User: The target is the ferric uptake regulation protein from Bacillota.

Target sequence: MDLKEMRKLLIDNKYKITKQREILFTILDKNQGNHLSPEELHLLANKVDKDLGIATVYRTLVIFDKLNIVHKLDFDDNRYRYEIIRDDDSHQHHHLLCKKCGKIIEVKEDYLENLENLIETKYKFKITNHDLKFYGVCSDCYVSDEKK

Starting minibinder: SRERRRRLREAIIFQFEILMRAIREQAEGVGVEEETEEERELFMEHLREMGRRLMELIREFLAQ

Modelled complex:
């Protein structure tokens, strides 16, 4: 989804196009894969517009979520994260969470198709969706332990 | 554990400060252009959800 498509969605649904909303979309687009929290988005946005408030960030994200411009993600750290929905989001992405530093890594490869086919065959169950998270230690944190 | 209590305390303070800043900005009209009634209701529901999550953090902290 690009900026023109976002503008059209706002207009078609009778929402205002503002410069601050375009700034937020542009930052989300530039940070695809980083899974920004509203607070992180606000900090980045303030580098461009000092007067952009946290309430504007929340108002914009609620609208973007309602219009399916963004995915709203919950990683069990008491904060929602957001990213722009890609045109090829016909399958789910999986996430790795580092329990030590909190880093979230996106796994772009779909390794589950064969497993899902096996489960559907064995249990005669139609899988319509899944949500997979792995918890562990990222390479930066693991490497520091190995130096012993 | 002490580390879990410390993380909960920091999360509570952070969420409280963010919630209060959002409420203050709304009351002062910061970034409140010509918002529709629907936009206002969606935002108010989000603030209520933030409050509910803050209360769950507080309950968890006090259970430590």
């Amino acid at each position: 989804m690009d900026l023109k498509e976002m503008r059209k969605l706002l207009i078609d649904n009778k929402y205002k196009i503002t410069k601050q909303r375009e700034i937020l979309f542009t930052i989300l687009d530039k940070n695809q894969g980083n899974h920004l929290s509203p607070e992180e988005l606000h900090l980045l946005a303030n580098k461009v517009d000092k007067d952009l408030g946290i309430a504007t960030v929340y108002r914009t994200l609620v609208i973007f979520d309602k219009l399916n411009i963004v995915h709203k993600l919950d990683f069990d750290d008491n904060r929602y994260r957001y990213e722009i929905i890609r045109d090829d989001d016909s399958h789910q992405h999986h996430h790795l969470l580092c329990k030590k530093c909190g880093k979230i890594i996106e796994v772009k490869e779909d390794y589950l198709e064969n497993l899902e086919n096996l489960i559907e065959t064995k249990y005669k169950f139609k899988i319509t969706n899944h949500d997979l998270k792995f918890y562990g230690v990222c390479s930066d944190c693991y490497v520091s332990d190995e130096k012993k | 554990s002490r580390e879990r209590r410390r993380r909960l305390r920091e999360a509570i303070i952070f969420q409280f400060e963010i919630l209060m800043r959002a409420i203050r900005e709304q009351a002062e009209g910061v970034g409140v252009e010509e918002e529709t009634e629907e936009e206002r209701e969606l935002f108010m529901e989000h603030l209520r959800e933030m409050g509910r999550r803050l209360m769950e953090l507080i309950r968890e902290f006090l259970a430590q």

Reply: Every structure and every effect on binding discussed here is computed by a predictive model, not measured.

User: The first round is H46F, in the binder's second helix. What does it do?

Reply: His46 rests against the target's Tyr58 and Val62. With phenylalanine, predicted binding is unchanged, so the parent sequence stays. The new ring keeps Tyr58 but loses Val62, and small gains and losses elsewhere seem to cancel out.

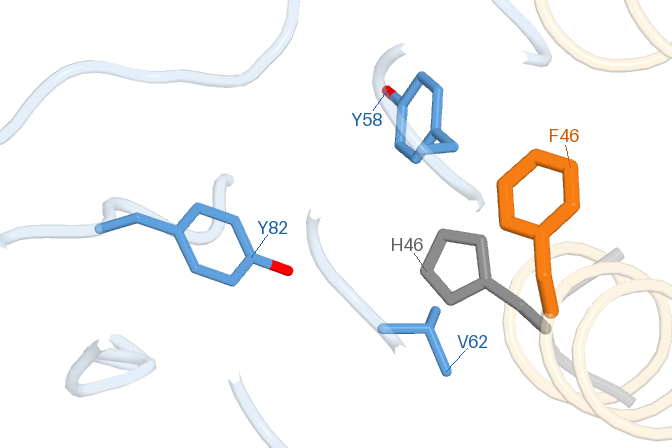
H46F beside target Tyr58, Val62 and Tyr82, with the old side chain gray, the new one orange and the target's residues blue. Here and below, any dashes link polar atoms that lie close in one sampled model; the text follows the consensus of the predictions, so the two can differ.

User: What about R21T, in the first helix?

Reply: The binder's Arg21 lies against the target's Ile54. The variant is level with the parent by the score and is not kept. Threonine also reaches Ile54, so this contact apparently needs neither a long side chain nor a charge.

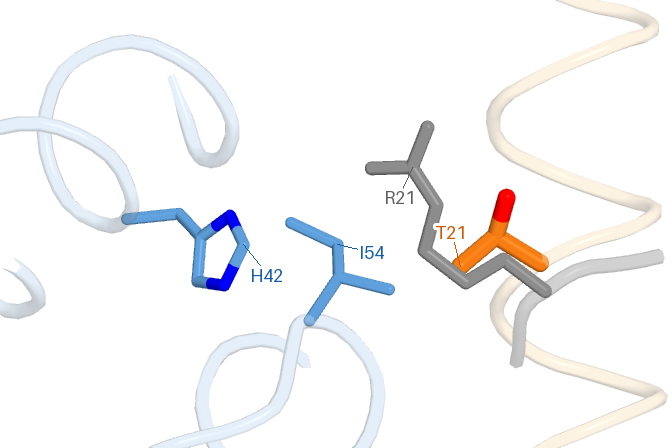
R21T with target His42 and Ile54.

User: And A22G, next door?

Reply: Ala22 only grazes the target's Ile54 and Ala55. Predicted affinity falls, and the model cannot place the binder reliably. Glycine removes the little nonpolar surface available here and may also loosen the helix.

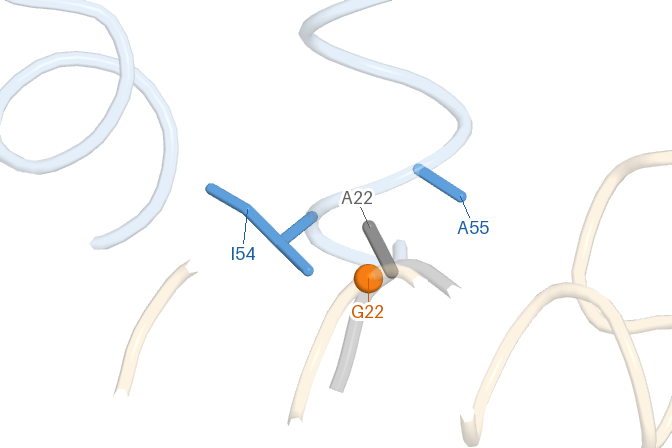
A22G with target Ile54 and Ala55.

User: How do E38L, R53Y and L57F fare together?

Reply: All are in the second helix. Glu38 hydrogen-bonds to the target's Tyr15 and forms a salt bridge with Lys66. Arg53 bonds to the backbone of target Asn78 and leans on that residue and Tyr80, while Leu57 also touches Asn78. The combination underperforms badly in silico, with no dependable pose. Lost polar contacts or added bulk could be responsible, but no single substitution can be blamed.

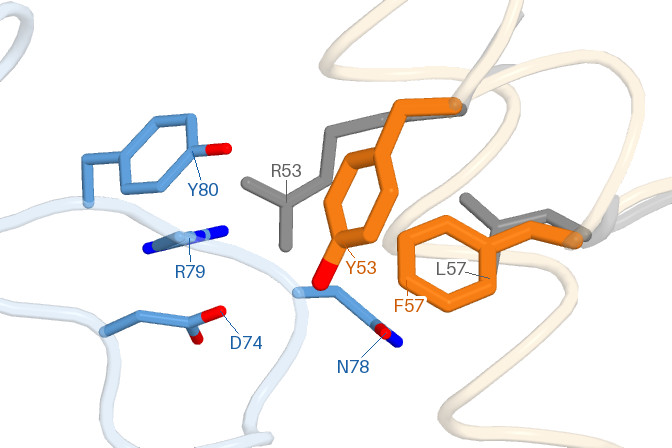
R53Y and L57F with target Asp74, Asn78, Arg79 and Tyr80.

User: What happens with V32T, in the loop between the binder's helices?

Reply: Val32 has only marginal contact with the target's Arg59. Predicted binding is improved, and this variant becomes the parent sequence. Threonine is just as peripheral, so the contacts do not explain the gain. A polar group may simply suit an exposed loop.

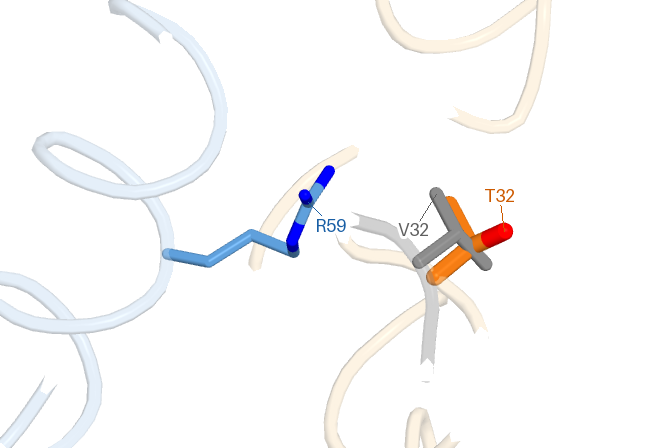
V32T with target Arg59.

User: What does L42M do?

Reply: Leu42, in the second helix, sits against the target's Val62 and Lys66. Predicted affinity holds steady, and the parent is retained. Methionine keeps those contacts and reaches target Tyr15, while binder His46 picks up Tyr80. A flexible nonpolar chain seems to serve about as well as leucine.

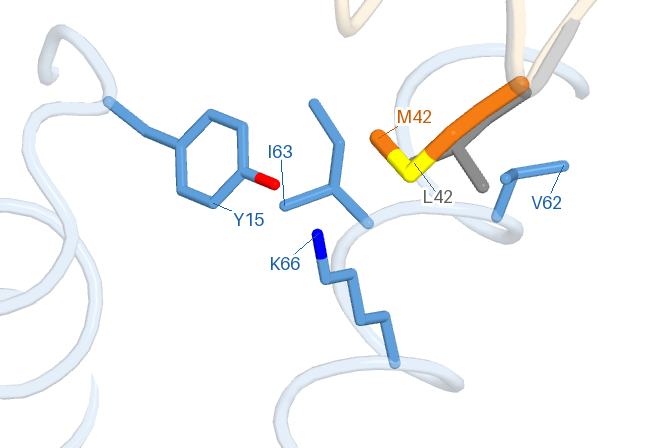
L42M with target Tyr15, Val62, Ile63 and Lys66.

User: And E25K, in the first helix?

Reply: Glu25 lies against the target's Gly53 and Ala55 and accepts hydrogen bonds from the backbone of Ile54 and Ala55. Lysine is far inferior by the score, and no reliable pose emerges. Backbone NH groups at the start of a helix welcome a carboxylate. Lysine cannot accept their hydrogen bonds, and its positive charge probably fits poorly there.

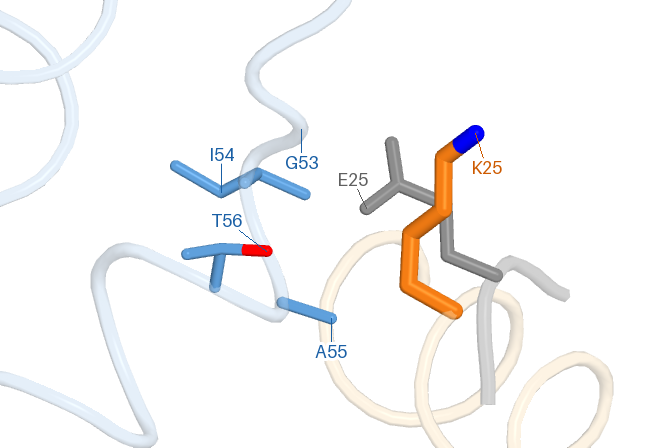
E25K with target Gly53, Ile54, Ala55 and Thr56.

User: What about E49I, in the second helix?

Reply: In this parent, Glu49 just brushes the target's Tyr80. Predicted binding is sharply reduced, and the binder's placement becomes uncertain. So faint a contact does not explain the loss, though the acidic charge may matter, or a branched side chain may sit poorly here.

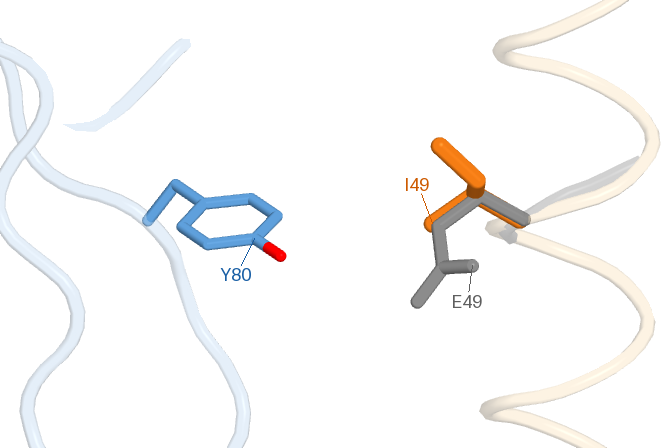
E49I near target Tyr80, with the variant laid onto the earlier design's pose.

User: How does the combination of A22S, E38Q and R53F do?

Reply: Ala22 grazes the target's Ile54 and Ala55, and Glu38 engages Tyr15 and Lys66. Arg53 now pairs with target Asp74 while resting on Asn78 and Tyr80. Predicted affinity falls steeply, with no trustworthy pose. Both rounds that put an aromatic ring in place of Arg53 fare badly, which casts suspicion on that change without isolating it.

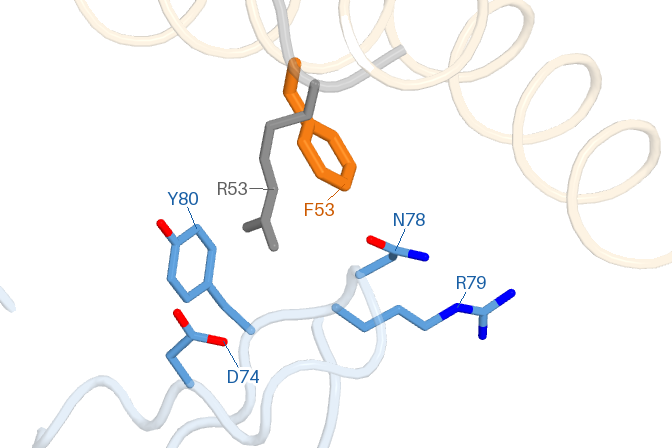
R53F with target Asp74, Asn78, Arg79 and Tyr80.

User: What if position 42 takes an aromatic residue, with L42Y?

Reply: Leu42 contacts the target's Val62 and Lys66. Tyrosine heavily underperforms in silico, and the model finds no convincing arrangement. Since methionine is tolerated, the likely problem is a broad, rigid ring in a space suited to aliphatic chains.

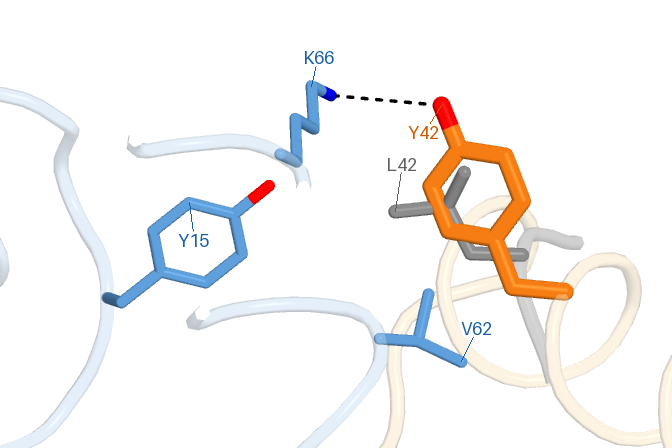
L42Y with target Tyr15, Val62 and Lys66.

User: And A22L?

Reply: Ala22 scarcely reaches the target's Ile54 and Ala55. The variant is far superior by the score and becomes the parent sequence. Leucine settles against Ile54, Ala55 and Tyr58, although binder Phe43 gives up Ala55. It probably fills a nonpolar hollow that alanine leaves open, which fits the decline seen with glycine.

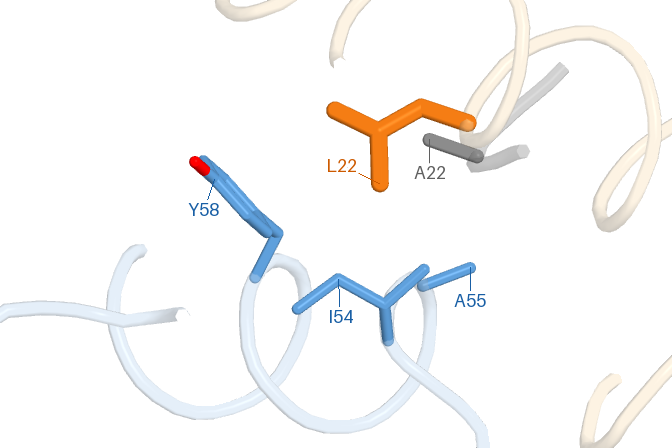
A22L with target Ile54, Ala55 and Tyr58.

User: What comes of F14N, E35R and E49K together?

Reply: Phe14, in the first helix, lies against the target's Glu39 and Arg79. Glu35, in the loop, skims target Arg59. In this parent, Glu49 forms a salt bridge with target Lys72 and a hydrogen bond with Tyr80. Predicted binding is greatly reduced.

The pose shifts. Asn14 has no stable partner, Arg35 brings positive charge close to target Arg59, and Lys49 pairs with Asp74 while touching Asn78, Arg79 and Tyr80. The binder's Leu22 also loses Ile54. Lost packing and charge repulsion are plausible causes, but their shares cannot be separated.

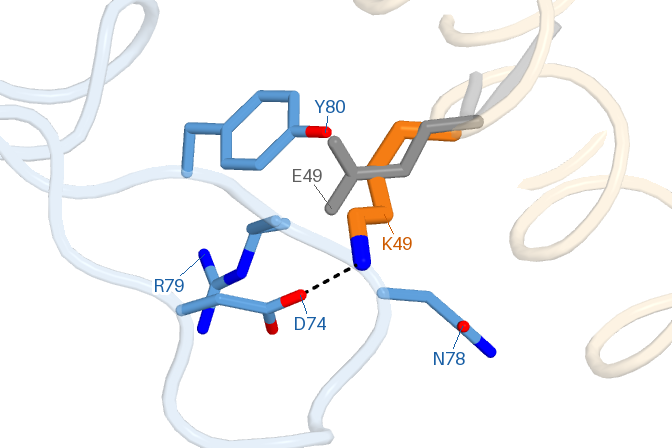
E49K with target Asp74, Asn78, Arg79 and Tyr80, with the old binder laid onto the new pose.

User: What does R21M do?

Reply: The binder's Arg21 still rests on the target's Ile54. Methionine is inferior by the score. It touches Ile54 too, as the tolerated threonine does on an earlier parent, so the contacts do not account for the difference.

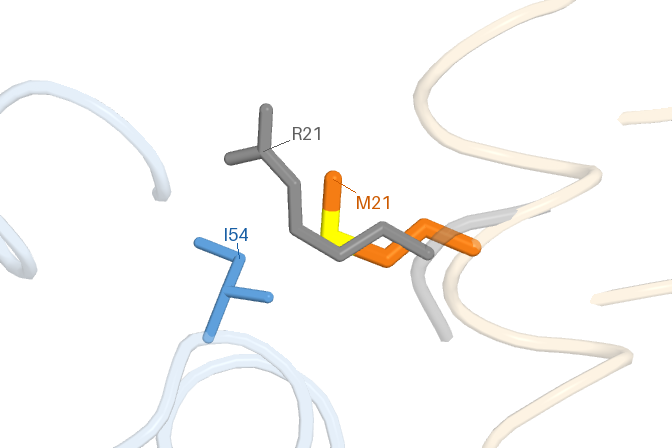
R21M with target Ile54.

User: How about Q15N, E35Q and E56A?

Reply: Gln15, in the first helix, hydrogen-bonds to the backbone of target Asn78. Glu35 skims target Arg59, and Glu56, in the second helix, has no consistent partner. This variant outperforms the parent in silico, and all three substitutions carry forward.

Asn15 and Gln35 make only glancing contact, and Ala56 makes no lasting one. Binder Ile18 gains target Ile54, while Glu25 loses its hydrogen bond to Ala55 and Arg53 loses one to Tyr80. These changes offer no clear explanation, and no substitution can be credited alone.

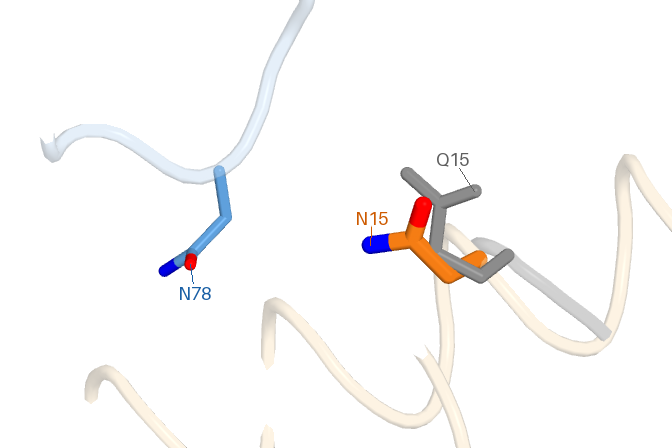
Q15N with target Asn78.

User: And E34D, in the loop?

Reply: Glu34 lies along the target's Lys16 and forms a salt bridge with it. Predicted binding is unchanged, so the parent stays. Aspartate preserves both interactions, suggesting that either acid can reach the flexible lysine.

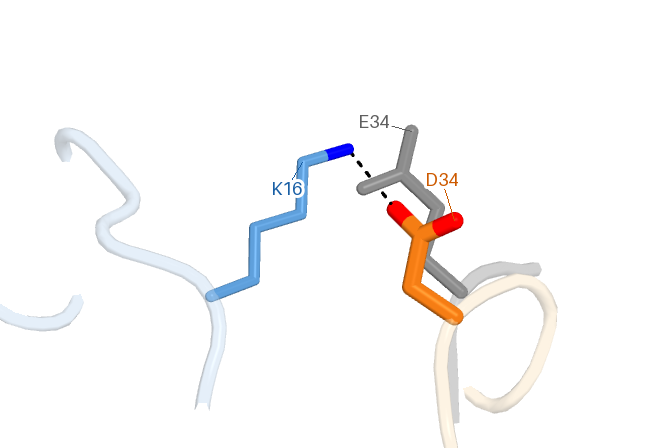
E34D with target Lys16.

User: What happens with F43E, in the second helix?

Reply: Phe43 sits against the target's Tyr58 and Arg59. Predicted affinity falls a long way. Glutamate forms a salt bridge with Arg59, and binder Gly31 gains a backbone hydrogen bond to it, but the contact with Tyr58 disappears. The new polar pairings apparently cannot replace aromatic packing in the middle of the interface.

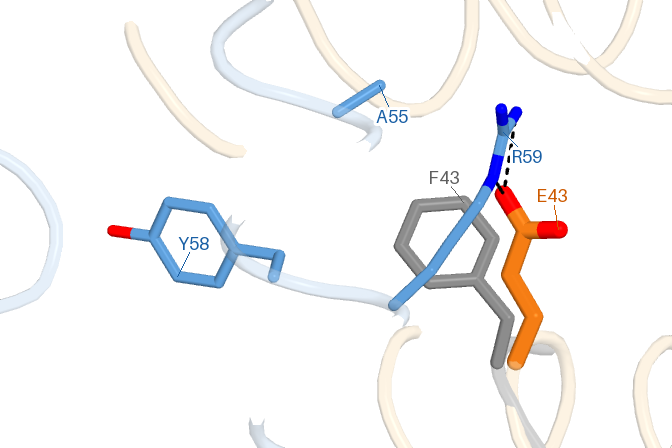
F43E with target Ala55, Tyr58 and Arg59.

User: What about G31D?

Reply: Gly31, in the loop, is only just within reach of the target's Arg59. The variant ties with the parent by the score and is set aside. Aspartate adds a hydrogen bond to target Thr56, which may be worth little where water competes for both partners.

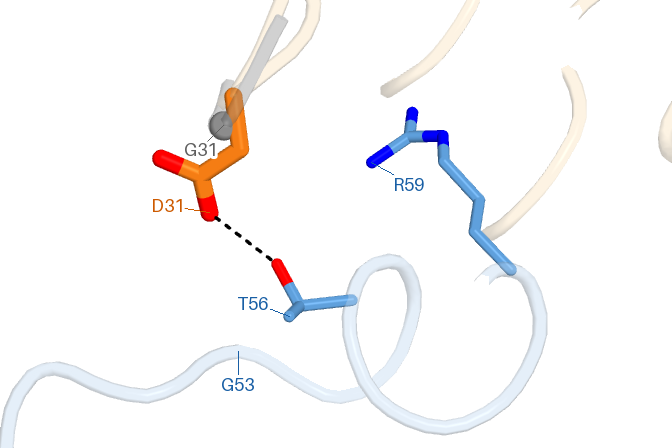
G31D with target Gly53, Thr56 and Arg59.

User: And E38A on its own?

Reply: Glu38 has its hydrogen bond to the target's Tyr15 and its salt bridge with Lys66. Predicted affinity is about the same, and the parent stands. Alanine makes no steady contact, while binder Leu42 gains target Ile63. Glu38 therefore looks dispensable, which points toward the other substitutions in the earlier combinations that replaced it.

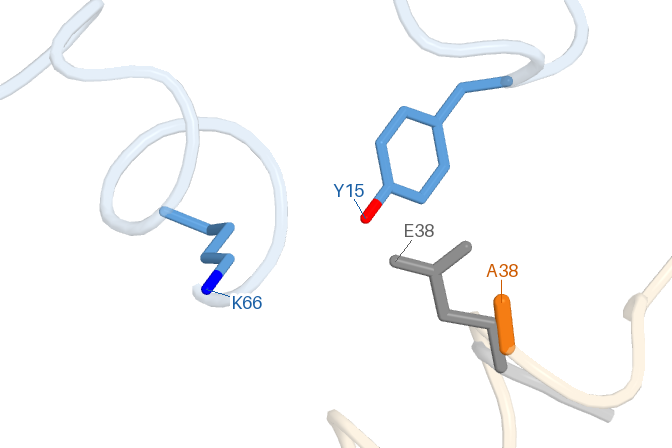
E38A with target Tyr15 and Lys66.

User: What does reversing that charge with E38R do?

Reply: The same links to target Tyr15 and Lys66 are at stake. Predicted binding is again unchanged, and the substitution is not adopted. Arginine rests on Tyr15 and hydrogen-bonds to it and to the backbone of target Asn13, while binder Glu34 stops packing against Lys16. This edge of the interface seems to accept quite different side chains.

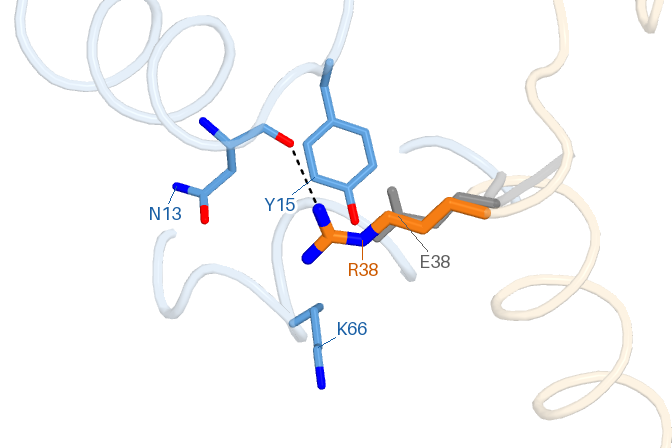
E38R with target Asn13, Tyr15 and Lys66.

User: Which design is best overall?

Reply: The one carrying Q15N, A22L, V32T, E35Q and E56A. It is far superior to the starting design by the score, and its predicted interface is confident.

Final sequence: SRERRRRLREAIIFNFEILMRLIREQAEGVGTEEQTEEERELFMEHLREMGRRLMALIREFLAQ

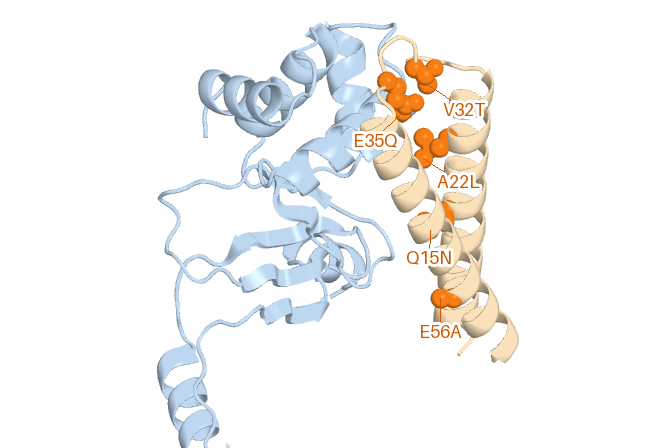
The whole final complex, with the target pale blue, the binder pale orange and the side chains that differ from the start as orange spheres.

User: So what does this target want from a binder?

Reply: The predictions favor nonpolar cover over the target helix bearing Ile54, Ala55, Tyr58 and Val62. On the binder, that means leucine at 22, the largest gain, along with phenylalanine at 43 and leucine or methionine at 42. Binder Ile18 and Met50 also meet Tyr58, though neither is tested.

Around this core, the predictions favor glutamate at 25, facing the start of that helix, and at 49, near target Lys72 and Tyr80. Arg53, by target Asp74, and Phe14 look worth keeping, although they are only changed in combinations. Threonine is preferred to valine at 32, for unclear reasons. Position 34 takes either acid, and 31, 38 and 46 tolerate the replacements tried.

The substitutions to avoid are glycine at 22, methionine at 21, lysine at 25, tyrosine at 42, glutamate at 43 and isoleucine at 49. In these predictions, an extra hydrogen bond at the rim adds little, and a new salt bridge does not make up for lost packing on the target's Tyr58.